Side-chain swaps in a nanobody against a desulfoferrodoxin domain

The target was a desulfoferrodoxin ferrous iron-binding domain-containing protein from Bacillota.

Target sequence: MLYEPKFYKCGVCDAILESITPHCCDDLTCCGKPMELLKANELIALEEKHLPIVKREGNNLTVCVGRVLHPMSKEHSIQWIEVKSKYLEQRITLKKGDDPIATFEVPENVPVTVYSYCNLHGLWKTMS

Starting nanobody, numbered sequentially along the chain: QVQLVESGGGLVQAEGSLRLSCLVSGDNFGLKVLGWYRQAPGKQREFVARILLFDITNYADSVRGRFTISKDNSKKTLYLQMGSLQPEDTAVYYCRLNNVKGYWGQGTQVTVSS

Computed backbone of the complex, before any changes:
């Protein structure tokens, strides 16, 4: 079955950690403070610009972050998009001025979870 | 390499209509996010309309209800149907492929006279 990673954020330096394997640790710290466990899709009212839209054609999978394209300013942007399957994990880091759109190679019919991260509005995911 | 070729610009009277076309080369046309932007003299380039995955459309407030974005997958062509044109719509209109950073056509001039 597909392992669902946990994502943690440091409130001081904004570092993001992602678990590669299941773990029982519950006291992760960074910069002398407990890290925040991120919950995906928590801010339901903000889905229009944040929920990843996923489309496939053959072995190509394109992710577009939201139904209205998310802004990509210095202050407010999608930082990265990640596609995770049972066999492969792929992540693209986005820079200011990019559109929040990425294409990944995923074998047809392989289930994936797609994550995106907004620096102001947290973690978002869509299963495909 | 993807190429974007705009056409259909010209001079039109206020309240008139015009249809812009953008021929898009390359594979996977159905996975492309395509849009129209415009730049009036002395102003910054601004968003006009975008067609996203599953034909979801977005419009700038200034053109909503007057302009319609569409595409023809078989012709690999993006369209902008512009109606109720006003002099402030005068600009160079650019086709953009949003999947690729900084990827623009050369533009087509639209001039709306009063």
């Amino acid at each position: 079955m597909l392992y669902e990673p946990k994502f943690y954020k440091c409130g001081v330096c904004d570092a993001i950690l992602e678990s590669i394997t299941p773990h029982c640790c519950d006291d992760l710290t960074c910069c002398g403070k407990p890290m925040e466990l991120l919950k995906a899709n928590e801010l339901i009212a903000l889905e229009e610009k944040h929920l990843p839209i996923v489309k496939r054609e053959g072995n190509n999978l394109t992710v577009c972050v939201g139904r209205v394209l998310h802004p990509m300013s210095k202050e407010h942007s999608i930082q990265w998009i990640e596609v995770k399957s049972k066999y492969l994990e792929q992540r693209i880091t986005l820079k200011k001025g990019d559109d929040p759109i990425a294409t990944f190679e995923v074998p047809e019919n392989v289930p994936v979870t797609v994550y995106s991260y907004c620096n102001l509005h947290g973690l978002w995911k869509t299963m495909s | 390499q993807v190429q974007l070729v705009e056409s259909g610009g010209g001079l039109v009277q206020a309240e008139g209509s015009l249809r812009l076309s953008c021929l898009v080369s390359g594979d996977n046309f159905g996975l492309k996010v395509l849009g129209w932007y415009r730049q009036a003299p002395g102003k910054q380039r601004e968003f006009v309309a975008r067609i996203l995955l599953f034909d979801i459309t977005n419009y700038a407030d200034s053109v909503r209800g007057r302009f319609t974005i569409s595409k023809d997958n078989s012709k690999k062509t993006l369209y902008l149907q512009m109606g109720s044109l006003q002099p402030e719509d005068t600009a160079v209109y650019y086709c953009r492929l949003n999947n690729v950073k900084g990827y623009w056509g050369q533009g087509t001039q639209v001039t709306v006279s009063s």

All structures and binding outcomes here were computed, and none was checked by experiment.

The first mutant carried L53→I in the nanobody's CDR2, and its predicted affinity decreased sharply. The leucine had rested against the target's strand residues I53, K55, T62 and C64, whereas with isoleucine the model found no reliable placement for the nanobody. The two side chains are equally large and similarly greasy, so shape was the likely problem: isoleucine branches right beside the backbone. The starting design remained the incumbent, the best so far.

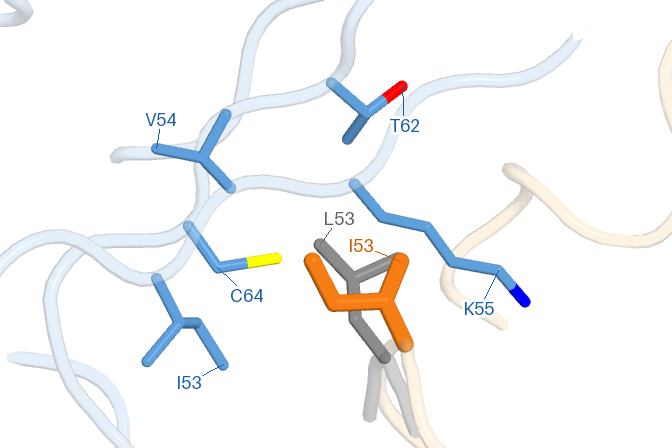
The L53→I swap beside target I53, V54, K55, T62 and C64, with the old side chain gray, the new one orange and the target's residues blue. Only one of the repeated predictions is pictured each time, with dashes for its possible hydrogen bonds; only those that persist from model to model count as bonds in the text.

Next door in CDR2, F54→Y was computed to be favorable. Tyrosine kept the phenylalanine's packing against target I53, V54 and K55 and added a hydrogen bond to the backbone of V54, plausibly because its hydroxyl could reach an exposed strand edge. CDR3 shifted as well. The nanobody's N99 gained a backbone hydrogen bond to target D99 and its V100 settled against target I92 and L94, although its K101 lost a salt bridge to target D98. This mutant became the incumbent.

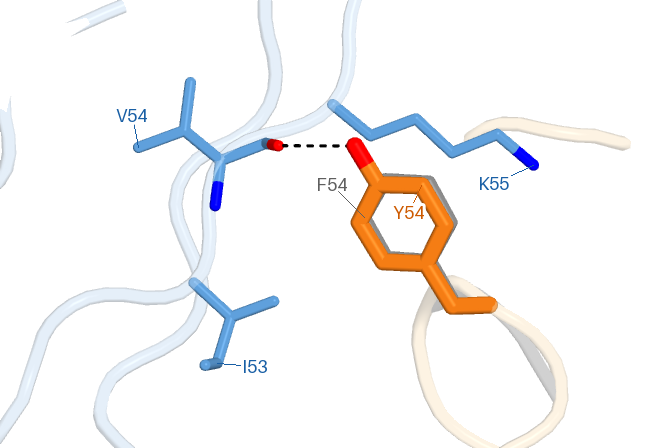
The F54→Y swap with target I53, V54 and K55.

With L31→Y in CDR1, the nanobody was far less likely to bind, by the model. Leucine had lain across target K55, R56, E57, N60 and T62, but tyrosine reached only K55 and E57. Hydrogen bonds from the nanobody's N28 to target N60 and from its G30 backbone to target K55 vanished, as did the packing of its Y54 on target V54. The ring may have been too bulky to let the loop sit close, and leucine stayed.

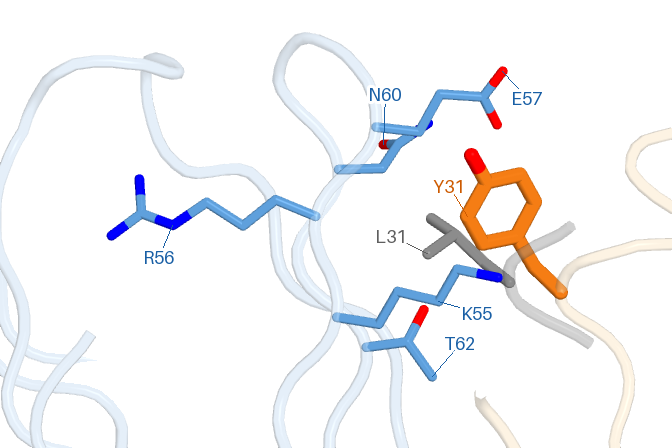
The L31→Y swap with target K55, R56, E57, N60 and T62.

In CDR3, V100→P left predicted affinity about where it was. Valine had touched target I92, L94 and D98 and shared a backbone hydrogen bond with target I101. Proline kept L94 and D98, traded I92 for packing on I101, and bonded to the backbone of target D99 instead. Proline has no amide hydrogen to donate, but the new contacts seemed to make up for the old. The incumbent kept its valine.

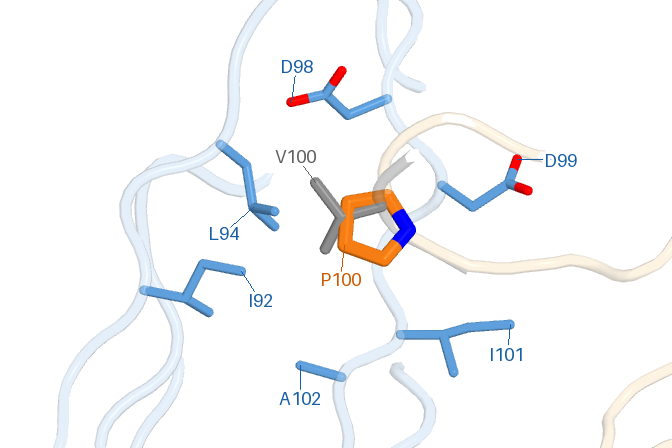
The V100→P swap with target I92, L94, D98, D99, I101 and A102.

The L53→K mutant scored far below the incumbent. Where leucine had covered target I53, K55, T62 and C64, lysine yielded no trustworthy complex. A positive charge probably suited this largely nonpolar patch poorly, especially beside the target's own K55. The swap was dropped.

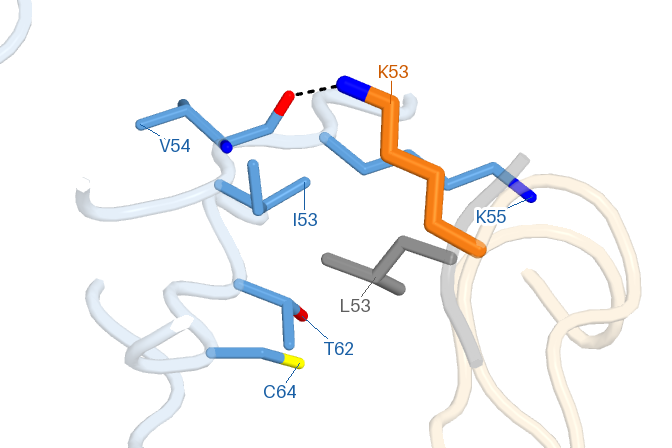
The L53→K swap with target I53, V54, K55, T62 and C64.

Back in CDR1, L31→R was expected to hurt badly. The leucine's seat on target K55, R56, E57, N60 and T62 gave way to an uncertain docking. Target E57 might have offered arginine a partner, but K55 and R56 carry like charges, and a long side chain may simply not have fitted. The incumbent stood.

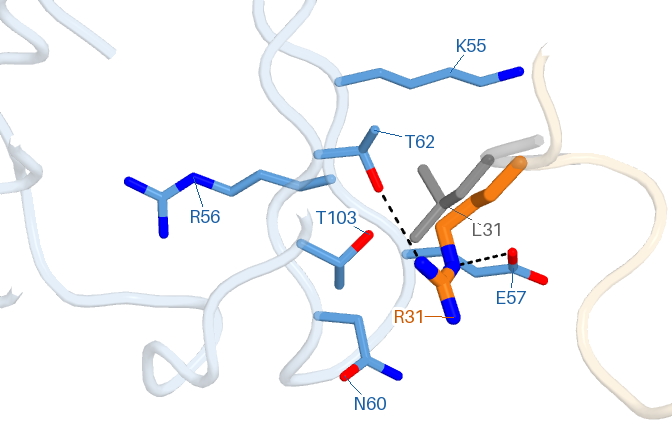
The L31→R swap with target K55, R56, E57, N60, T62 and T103.

Predicted affinity also fell steeply with N58→R in CDR2. Asparagine had hydrogen-bonded to the backbone of target R67 and leaned on V68, both in a loop. Arginine preserved only the V68 contact. It likely overshot the spot that the short amide had reached, while bringing positive charge near target R67. Asparagine was retained.

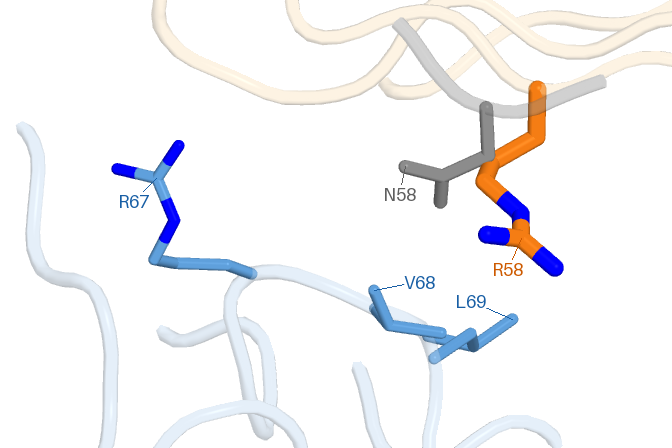
The N58→R swap with target R67, V68 and L69.

The CDR1 swap L31→K was computed to be strongly unfavorable. The model could not settle on a bound arrangement to replace the one with leucine against target K55, R56, E57, N60 and T62. Taken with tyrosine and arginine, this suggested that the position needed a compact nonpolar side chain, despite its polar surroundings. Leucine stayed again.

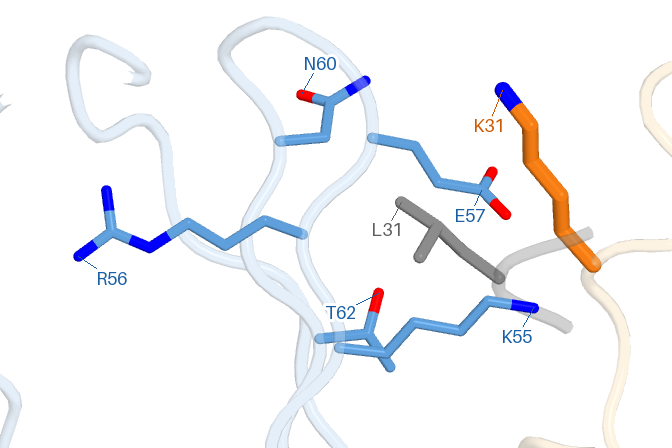
The L31→K swap with target K55, R56, E57, N60 and T62.

With N98→L in CDR3, predicted affinity increased. Asparagine had touched target D99 and hydrogen-bonded to it. Leucine gave up that bond but packed on both D99 and the target's nonpolar I101. Alongside it, the nanobody's N99 gained a hydrogen bond to target T103, and its V100 a backbone bond with target D99. In CDR1, N28 gained packing on target N60 while L31 lost its packing on target T62. Covering I101 and seating CDR3 more closely apparently outweighed the losses, and this mutant took over as the incumbent, with Y54 carried along.

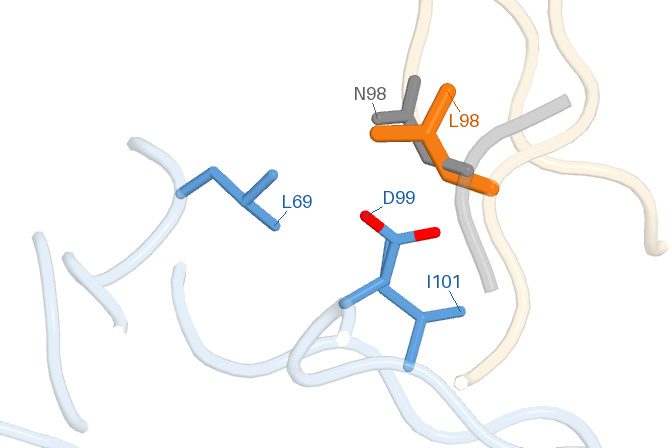
The N98→L swap with target L69, D99 and I101.

The CDR2 mutant L53→F scored about level with the new incumbent. Phenylalanine retained the leucine's contacts with target I53, K55, T62 and C64 and extended to V54, which the nanobody's Y54 stopped packing against. The nanobody's N58 gained a hydrogen bond to the backbone of target L69, but its N28 lost packing on target N60 and its L31 a backbone bond to target T62. The site thus seemed to accept a larger hydrophobe, provided it did not branch beside the backbone as isoleucine did. With no net gain, leucine remained.

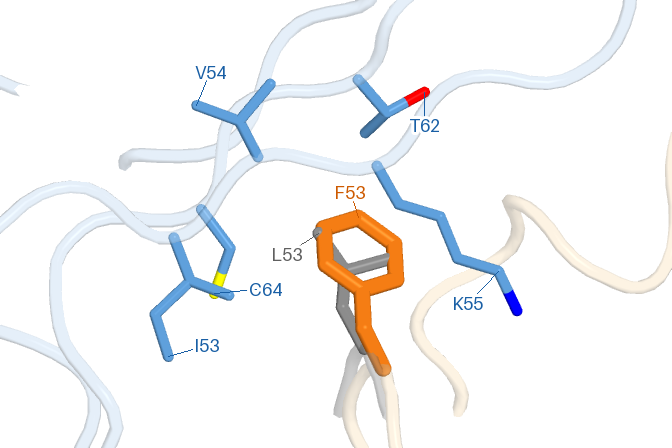
The L53→F swap with target I53, V54, K55, T62 and C64.

The R96→H swap in CDR3 was expected to hurt. Arginine's salt bridge with target D99 became a hydrogen bond from histidine, which is shorter and mostly uncharged. The bonds from the nanobody's N99 to target T103 and from its V100 to the target D99 backbone disappeared, along with Y54's packing on target V54. The charge pair had probably helped hold the loop in place, and the incumbent kept it.

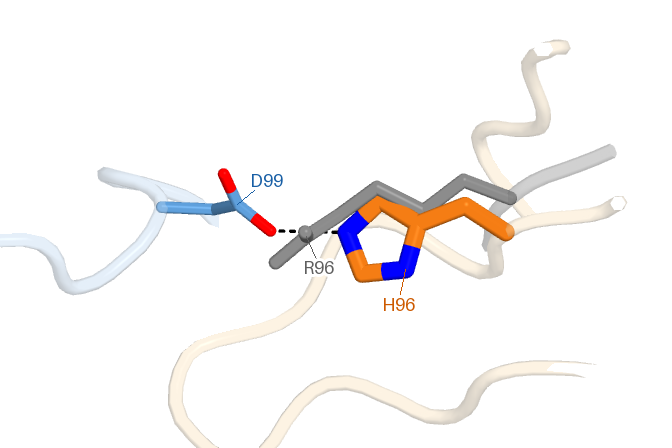
The R96→H swap with target D99.

Further along CDR3, K101→V made binding much less likely, by the model. In this incumbent the lysine packed on target D98 and once again formed a salt bridge with it, whereas valine only grazed that residue. The nanobody's L31 regained packing on target T62, but its N28 lost packing on target N60, its N99 the backbone bond to target D99, and its V100 the contact with target L94. Valine presumably lacked both the reach and the charge for this acidic loop, so it was not kept.

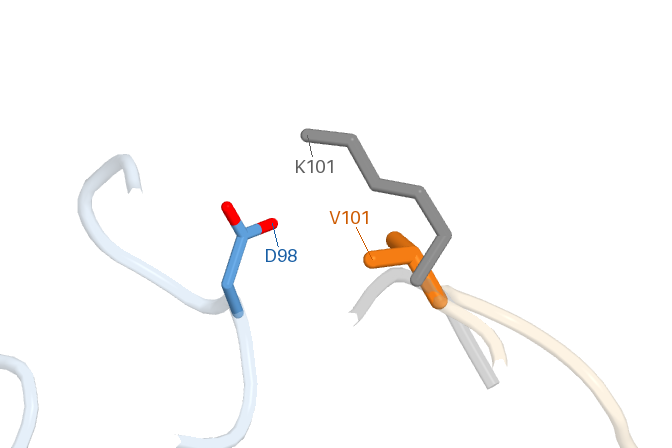
The K101→V swap with target D98.

In CDR2, L52→F brought a large decrease in predicted affinity. Leucine had packed against target C64, and with phenylalanine no dependable pose emerged. That modest contact did not by itself explain so large an effect, though the ring may have lacked room. The incumbent was unchanged.

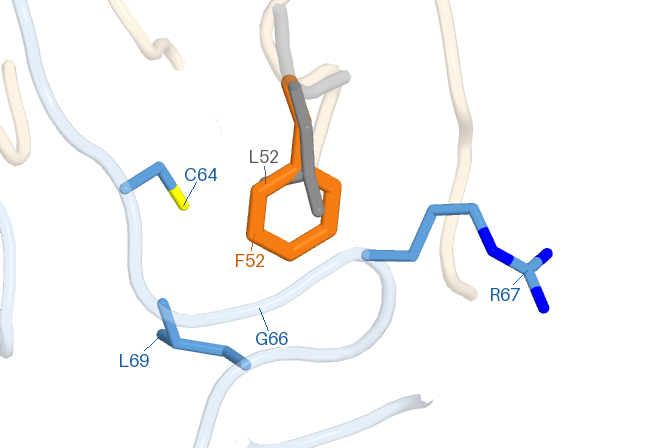
The L52→F swap with target C64, G66, R67 and L69.

The CDR3 mutant K101→Q scored below the incumbent. Glutamine made no lasting contact with the target, so the lysine's packing and salt bridge on target D98 were both gone. The nanobody's N99 lost its bond to target T103, and its V100 lost the backbone bond with target D99 and its packing on target A102, although L31 again touched target T62. Since a long polar side chain fell short, as a small greasy one had, the positive charge seemed to matter. Lysine stayed.

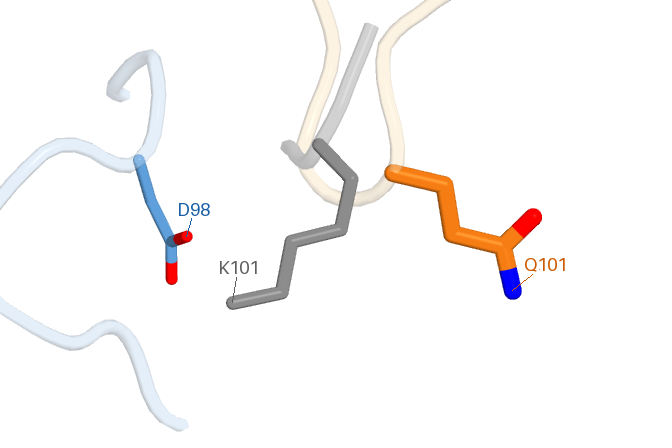
The K101→Q swap with target D98.

Shortening a CDR3 side chain with L98→V was computed to be highly unfavorable. Valine still packed on target D99 and I101, as leucine had. However, the nanobody's N99 lost its hydrogen bonds to target D99 and T103, and its V100 lost the backbone bond with target D99. Being nonpolar was apparently not enough, and valine's shorter reach or early branch may have pulled the loop out of line. Leucine was retained.

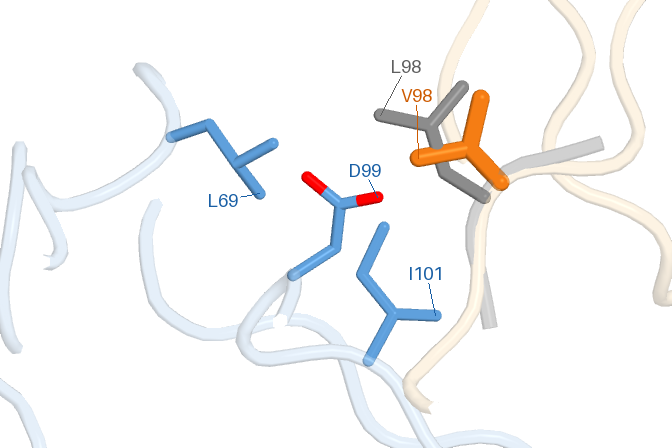
The L98→V swap with target L69, D99 and I101.

The neighboring CDR3 swap L97→Y was expected to make little difference. Leucine had only brushed target D99, and tyrosine just skimmed D99 and T103. The position appeared to lie at the margin of the interface, and the incumbent held.

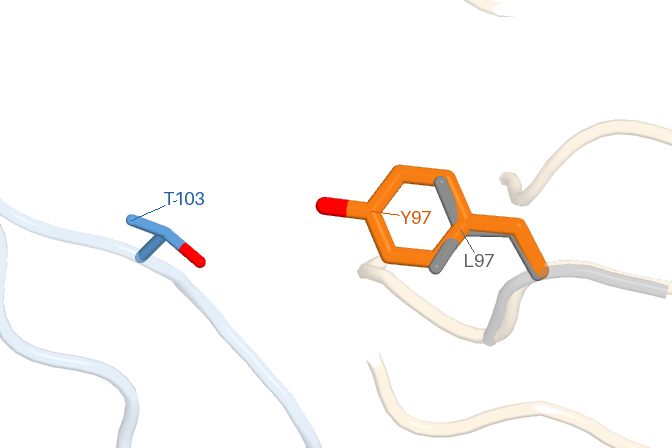
The L97→Y swap with target T103.

The best design overall therefore combined F54→Y and N98→L. It had a confidently modelled interface, and its predicted affinity was far above that of the start.

Final nanobody: QVQLVESGGGLVQAEGSLRLSCLVSGDNFGLKVLGWYRQAPGKQREFVARILLYDITNYADSVRGRFTISKDNSKKTLYLQMGSLQPEDTAVYYCRLLNVKGYWGQGTQVTVSS

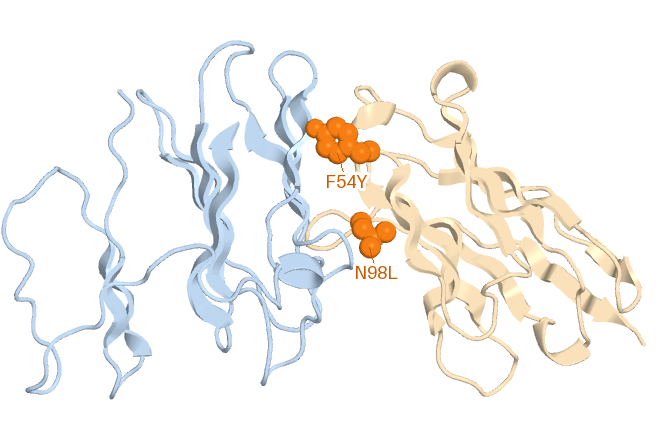
The whole final complex, with the target pale blue, the nanobody pale orange and the side chains that differ from the start as orange spheres.

On the target's strands from I53 to C64, the predictions favored closely fitted, mostly nonpolar side chains. That meant leucine at nanobody positions 31 and 52, leucine or phenylalanine at 53, and at 54 a tyrosine able both to pack and to bond with the target's V54 backbone. Near the target's R67 loop, a short amide at nanobody position 58 was preferred to arginine, although its contacts did not persist in the final model.

Around the target's acidic D98 and D99, the predictions favored positive charges from the nanobody's R96 and K101. Between them they favored a leucine at nanobody position 98, covering target I101, with the nanobody's N99 and V100 hydrogen-bonded along the target's D99 to T103 stretch. Tyrosine at nanobody position 97 and proline at 100 were tolerated without gain.

The changes to avoid in the nanobody, by these predictions, were long positive side chains at 31, 53 or 58, aromatic rings at 31 or 52, branching beside the backbone at 53 or 98, and loss of the charge at 96 or 101.